The target is a flavodoxin-like domain-containing protein from Anaerobutyricum, possibly just one domain of it. Its site is a largely nonpolar surface of helix and sheet beside a strand open to backbone pairing.

Target sequence: MQLLKIYYAYFSPGNTTEKVVSHIASSFQNYPVESINLTDYATRQEDYYFKENELLIIGVPAYGGRVPAPVVDALRHFTGSNTPVVLVATYGNRDIDDTLIELKKNVIDKGFIPVGAASFVCQHTFLKECAEGRLMKKI

Starting binder, a 67-residue minibinder: QSLKSFLARFVLVVAPLARSTGSYAEIWFFKRVNGNEYPYKKAKVGSDDDDDDDDDDILRLLYAIKQ

All structures and binding effects here are computed, not measured. Substituted residues belong to the binder and their partners to the target. Each candidate is compared with the working design, the best so far.

Problem: Helix residues L3 and F10 touch target V115 and the I24/V86 patch, respectively, while Y24 pairs with V121. What does L3->Y + F10->H + Y24->Q do to binding?

Solution: Predicted binding is greatly impaired, and no reliable pose emerges. Polar histidine may suit that greasy patch poorly.

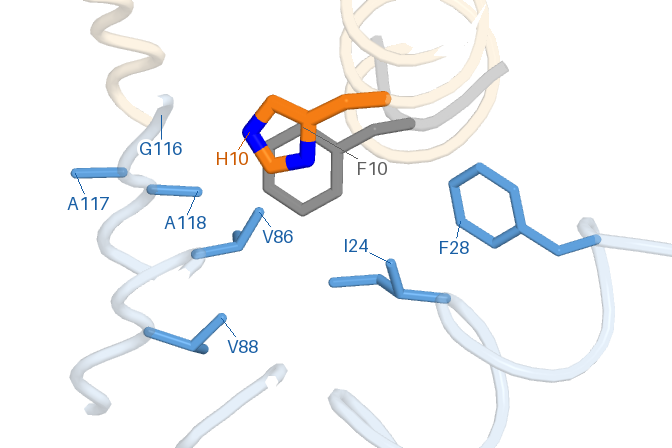
F10->H near target I24, V86 and A118, with the old side chain gray, the new orange and target residues blue. These views use one predicted model apiece and draw its polar contacts as dashes; a bond that most other predictions lack is treated as absent in the text.

Problem: L7 touches target V115, A25 touches F120, and E26 pairs with S119. Would L7->F + A25->F + E26->N bind less well?

Solution: Yes, by prediction, and its placement is uncertain. The added rings may crowd the interface.

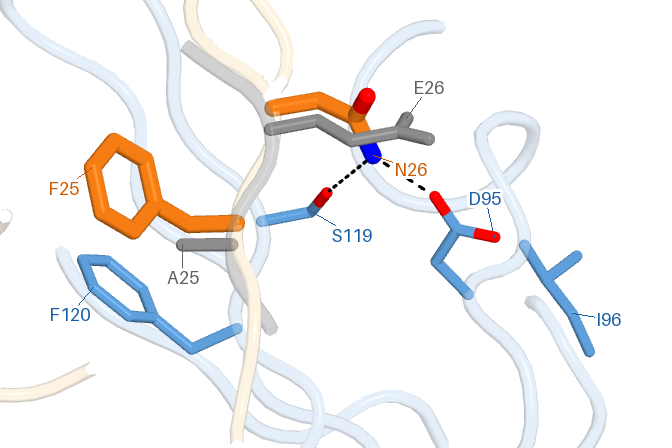
E26->N and A25->F near target S119 and F120.

Problem: L17 touches target V20, H23 and F120, Y24 rests against V121, and E37 forms a salt bridge with K104. Does L17->F + Y24->S + E37->T improve or worsen binding?

Solution: Neither; the prediction looks neutral. F17 adds target F126, S24 keeps only backbone pairing, and T37 trades the bridge for a hydrogen bond and packing. Gains may offset losses.

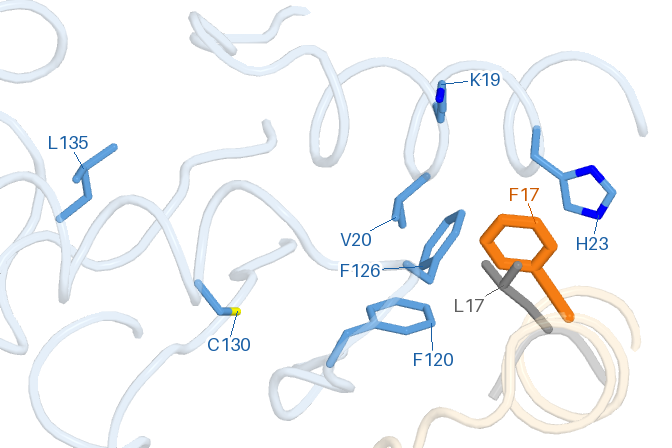
L17->F near target V20, H23, F120 and F126.

Problem: F6 fills a pocket including target I6, F28, I57 and V86, V13 touches I24, and W28 covers L100. How does F6->L + V13->Y + W28->Y affect binding?

Solution: Modelled binding falls sharply, without a trustworthy pose. Leucine may underfill the pocket, though all three are suspects.

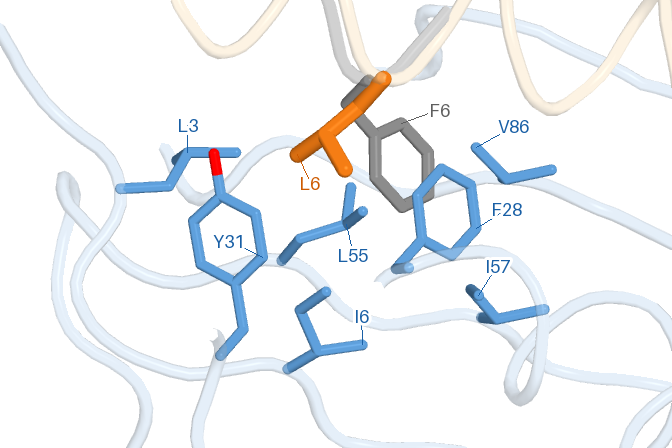
F6->L near target I6, F28 and I57.

Problem: F6 and F10 share target V86, while F29 grazes V115. Would F6->D + F10->N + F29->N bind less well?

Solution: Yes, far less well by prediction, with no dependable pose. Burying polar groups among hydrocarbons probably costs hydration without repayment.

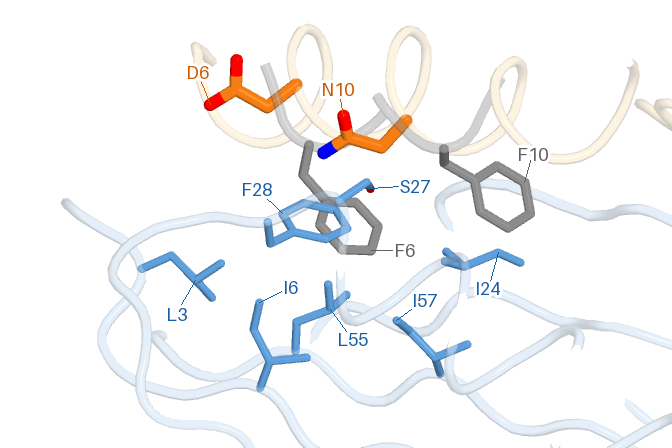
F6->D and F10->N near target I24, F28 and I57.

Problem: F6 occupies its pocket, L17 touches target H23, and F30 lies across K104 and P114. Does F6->Y + L17->F + F30->L help or hurt?

Solution: It hurts predicted binding and leaves the pose unsettled. F17 appeared in a neutral candidate, so suspicion falls on the other two.

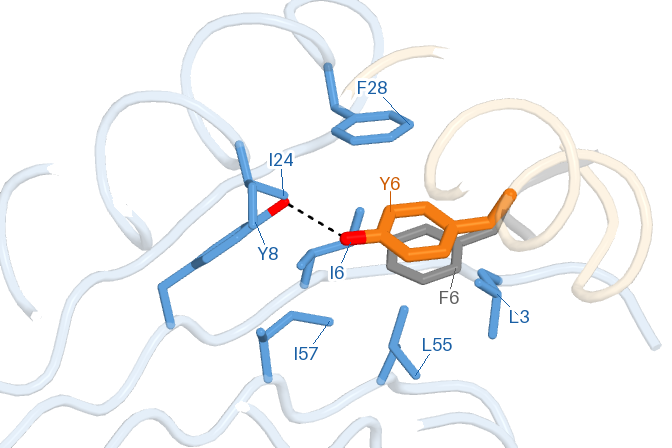
F6->Y near target I6, F28 and L55.

Problem: P16 has no steady partner, T21 touches target F126, and E26 pairs with S119. What follows from P16->E + T21->V + E26->T?

Solution: Computed binding is essentially unchanged. T26 adds a hydrogen bond to target D95, which may be worth little in competition with water.

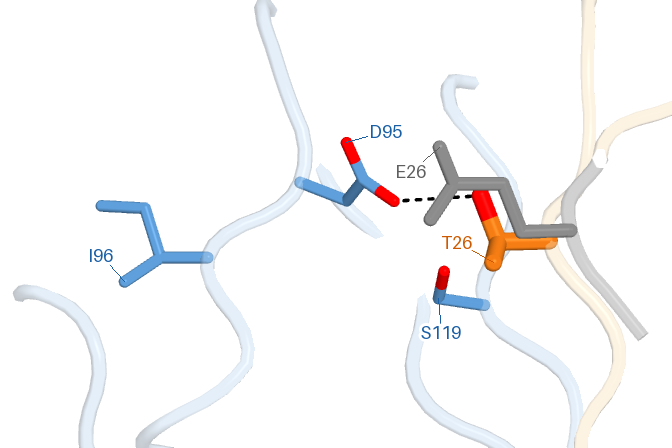
E26->T near target D95 and S119.

Problem: W28 covers target L100 and A117 through S119, E37 bridges to K104, and L59 has no steady partner. Would W28->I + E37->P + L59->A bind less well?

Solution: No, it should bind about as well. I28 retains only backbone pairing with target A117, while P37 meets K104, I108 and P114. Tryptophan seems dispensable.

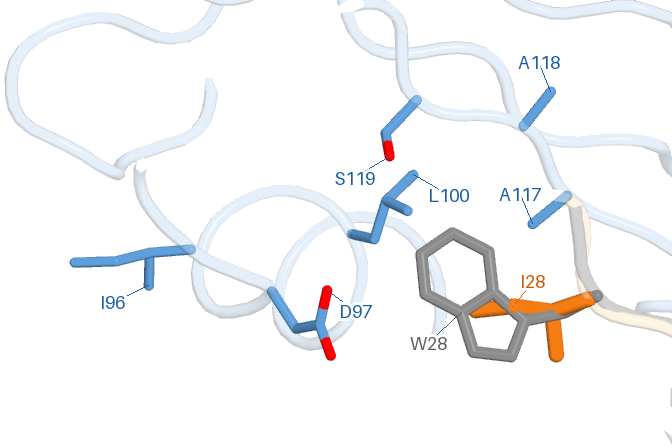
W28->I near target L100 and A117.

Problem: Binder L3 and L7 touch target V115, and F30 spans P114 through A117. Does L3->E + L7->I + F30->W improve or worsen binding?

Solution: The prediction worsens, and the pose is doubtful. A charge beside valine or an oversized ring could be responsible.

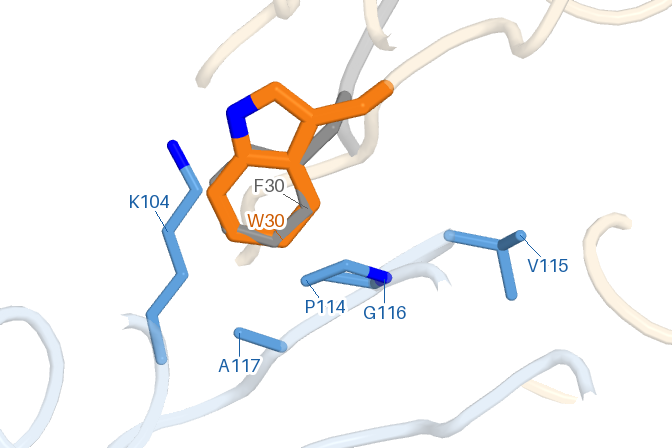
F30->W near target K104, P114 and V115.

Problem: V13 touches target I24, Y24 rests against V121, and F29 grazes V115. What does V13->I + Y24->L + F29->L do?

Solution: It enhances predicted binding and becomes the working design. I13 also reaches target H23 and S27, L24 meets Q123, and binder G22 gains backbone pairing with Q123. Fuller packing and longer pairing plausibly both contribute.

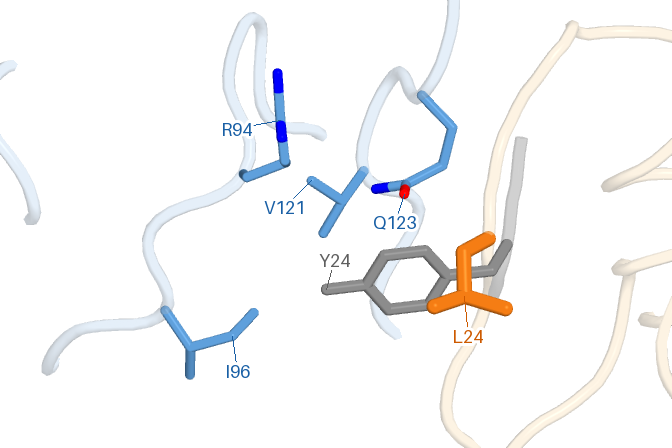
Y24->L near target V121 and Q123.

Problem: S2 brushes the target's N-terminus, R9 touches F28, and E37 bridges to K104. Would S2->T + R9->Q + E37->T bind less well?

Solution: No, it is expected to bind better, and all three carry forward. Q9 keeps target F28, while T37 hydrogen-bonds with K104 and meets P114. That packing may help, although T37 also appeared in a neutral candidate.

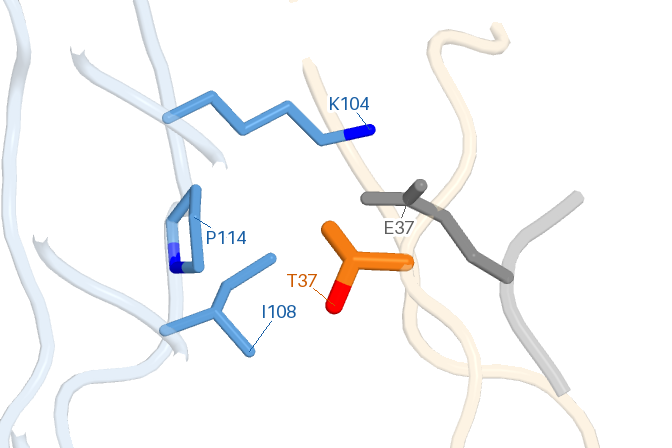
E37->T near target K104 and P114.

Problem: F6 reaches target I57 and V86, S23 touches F120, and E26 pairs with S119. Does F6->Y + S23->K + E26->D help or hurt?

Solution: It hurts modelled binding. K23 adds neighbors and D26 stays paired, but Y6 loses target I57 and V86, suggesting the pocket resists a hydroxyl.

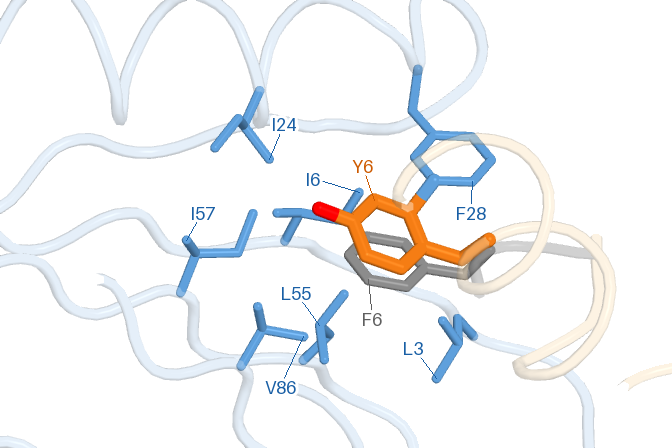
F6->Y near target F28, I57 and V86.

Problem: F10 touches target I24 and V86, I27 grazes A118, and W28 covers L100. How does F10->Y + I27->Y + W28->R affect binding?

Solution: Predicted binding drops steeply, with no credible pose. Polar groups on nonpolar surfaces may be the cause.

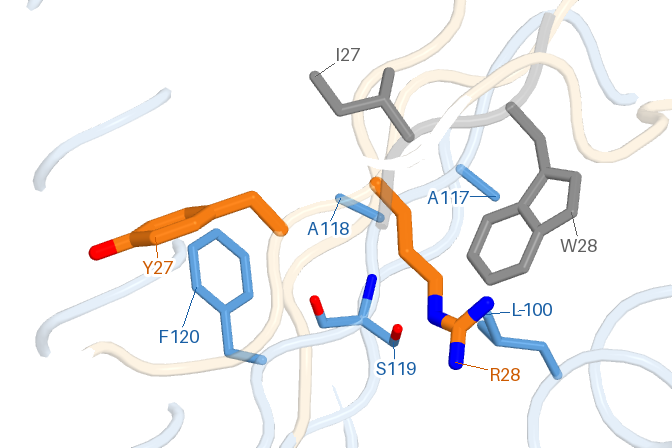
W28->R and I27->Y, laid onto the working design's pose, near target L100 and A118.

Problem: V14 and S23 touch target F120, and W28 covers L100. Would V14->F + S23->I + W28->F bind less well?

Solution: Yes, the model has it far weaker. F14 adds target I24 and A118, but binder F10, I13 and L17 each lose a partner. The ring may displace the helix.

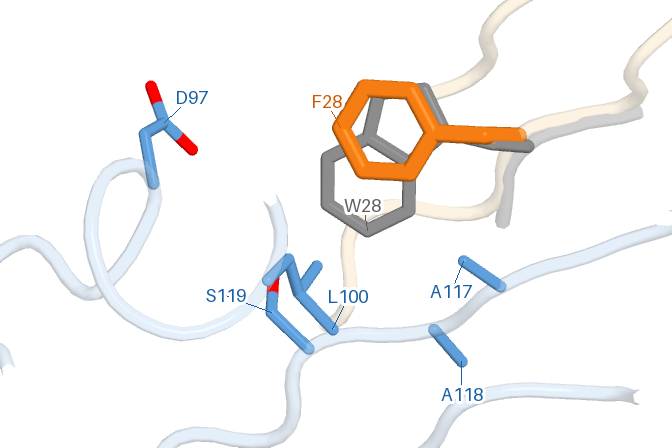
W28->F near target L100 and A117.

Problem: G22 pairs with target Q123, which D48 brushes, and I27 grazes A118. Does G22->D + I27->L + D48->N improve or worsen binding?

Solution: It worsens the prediction, although D22 gains a hydrogen bond to target H124. The contacts do not explain this; perhaps the loop needs glycine's flexibility.

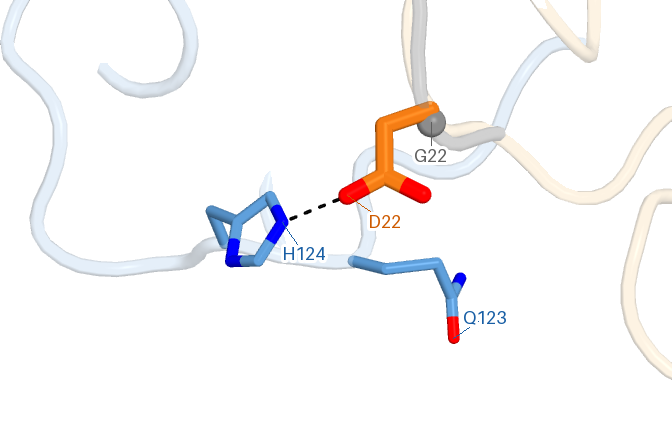
G22->D near target Q123 and H124.

Problem: Q1 hydrogen-bonds with target L3 and Y31, S23 touches F120, and W28 covers L100. What does Q1->M + S23->V + W28->T do?

Solution: It enhances computed binding, giving a new working design. Binder M1 adds target I6 and F28, V23 adds Y91, and T28 keeps only backbone pairing. New nonpolar contacts probably outweigh the lost ring.

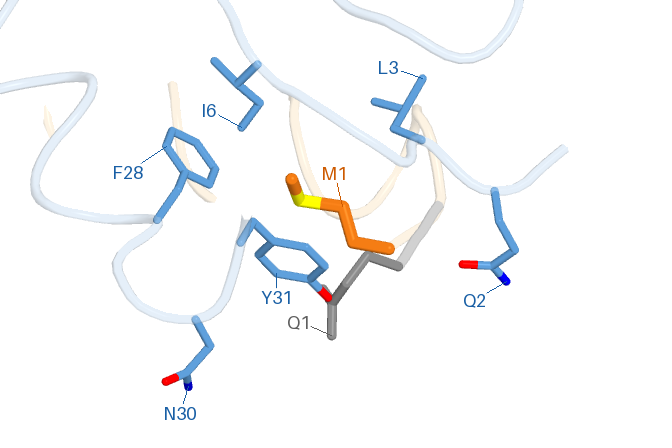
Q1->M near target I6, F28 and Y31.

Problem: L17 touches target H23, F120 and I139, L24 touches Q123, and K44 has no steady partner. Would L17->F + L24->S + K44->R bind less well?

Solution: No, about as well by prediction. F17 trades target I139 for V20, and S24 stays paired with V121. Both positions seem tolerant.

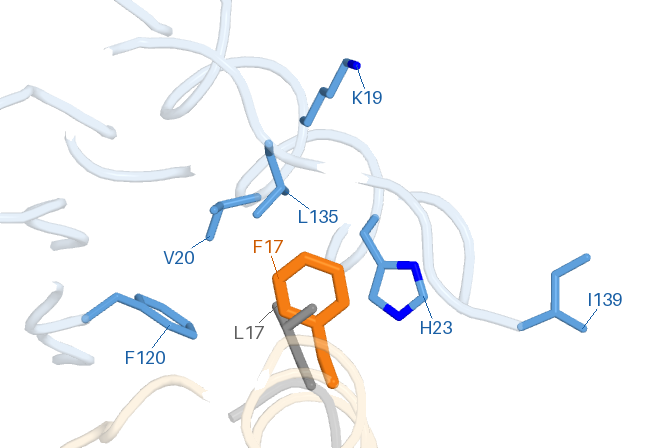
L17->F near target V20, H23 and F120.

Problem: T2 brushes the target's N-terminus, F6 fills its pocket, and L24 touches Q123. Does T2->A + F6->Y + L24->R help or hurt?

Solution: It hurts predicted binding. R24 hydrogen-bonds with target Q123, but Y6 loses I6, F28, I57 and V86, and binder M1 loses contacts too. Again the hydroxyl is suspect.

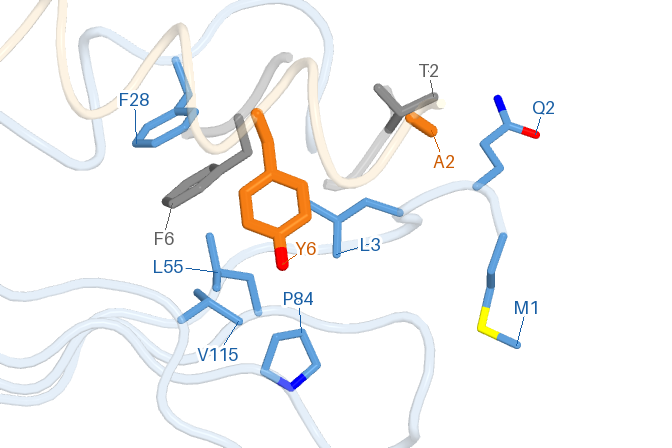
F6->Y and T2->A near target L3, F28 and P84.

Problem: Binder L3 touches target V115, V14 meets I24, A118 and F120, and E26 sits near the like-charged D97. What follows from L3->Y + V14->F + E26->I?

Solution: Modelled binding is impaired despite removal of that repulsion. F14 gains no partners, while binder Q9 loses target S27 and I13 loses H23. Bulk may again shift the helix.

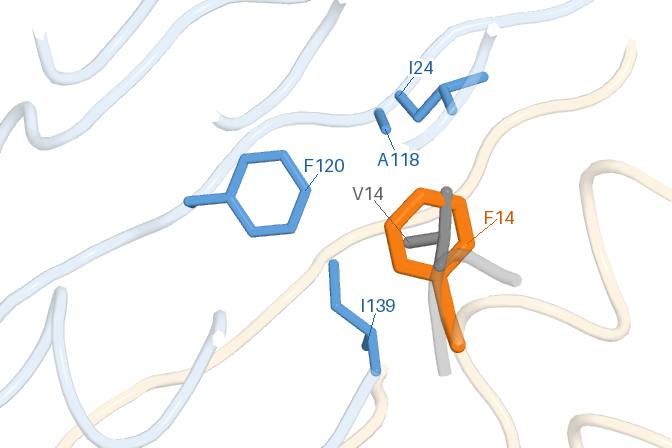
V14->F near target I24, A118 and F120.

The best design overall carries Q1->M + S2->T + R9->Q + V13->I + S23->V + Y24->L + W28->T + F29->L + E37->T. It is predicted to bind far better than the start, with a confidently modelled interface.

Final binder: MTLKSFLAQFVLIVAPLARSTGVLAEITLFKRVNGNTYPYKKAKVGSDDDDDDDDDDILRLLYAIKQ

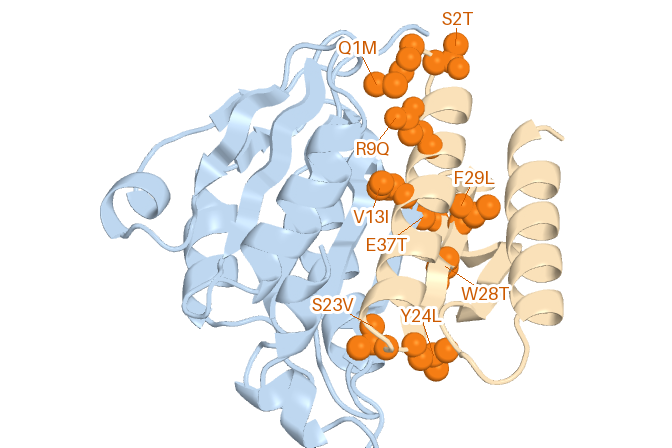
The final complex, target pale blue and binder pale orange, with changed side chains as orange spheres.

Since substitutions came in groups, individual preferences are inferences. The predictions favor a nonpolar helix face, with phenylalanine at binder 6 and 10 around target V86, isoleucine at 13 and a compact valine at 14. Methionine at 1 and valine at 23 extend that surface.

They also favor backbone pairing from binder 24, 26, 28 and 30 to target V121, S119, A117 and V115. The first three tolerate smaller side chains, while 30 fares best as phenylalanine, with threonine at 37 beside target K104 and P114. They argue against polar groups at binder 6 and 10, bulky rings at 3 and 14, and replacing glycine 22 with aspartate.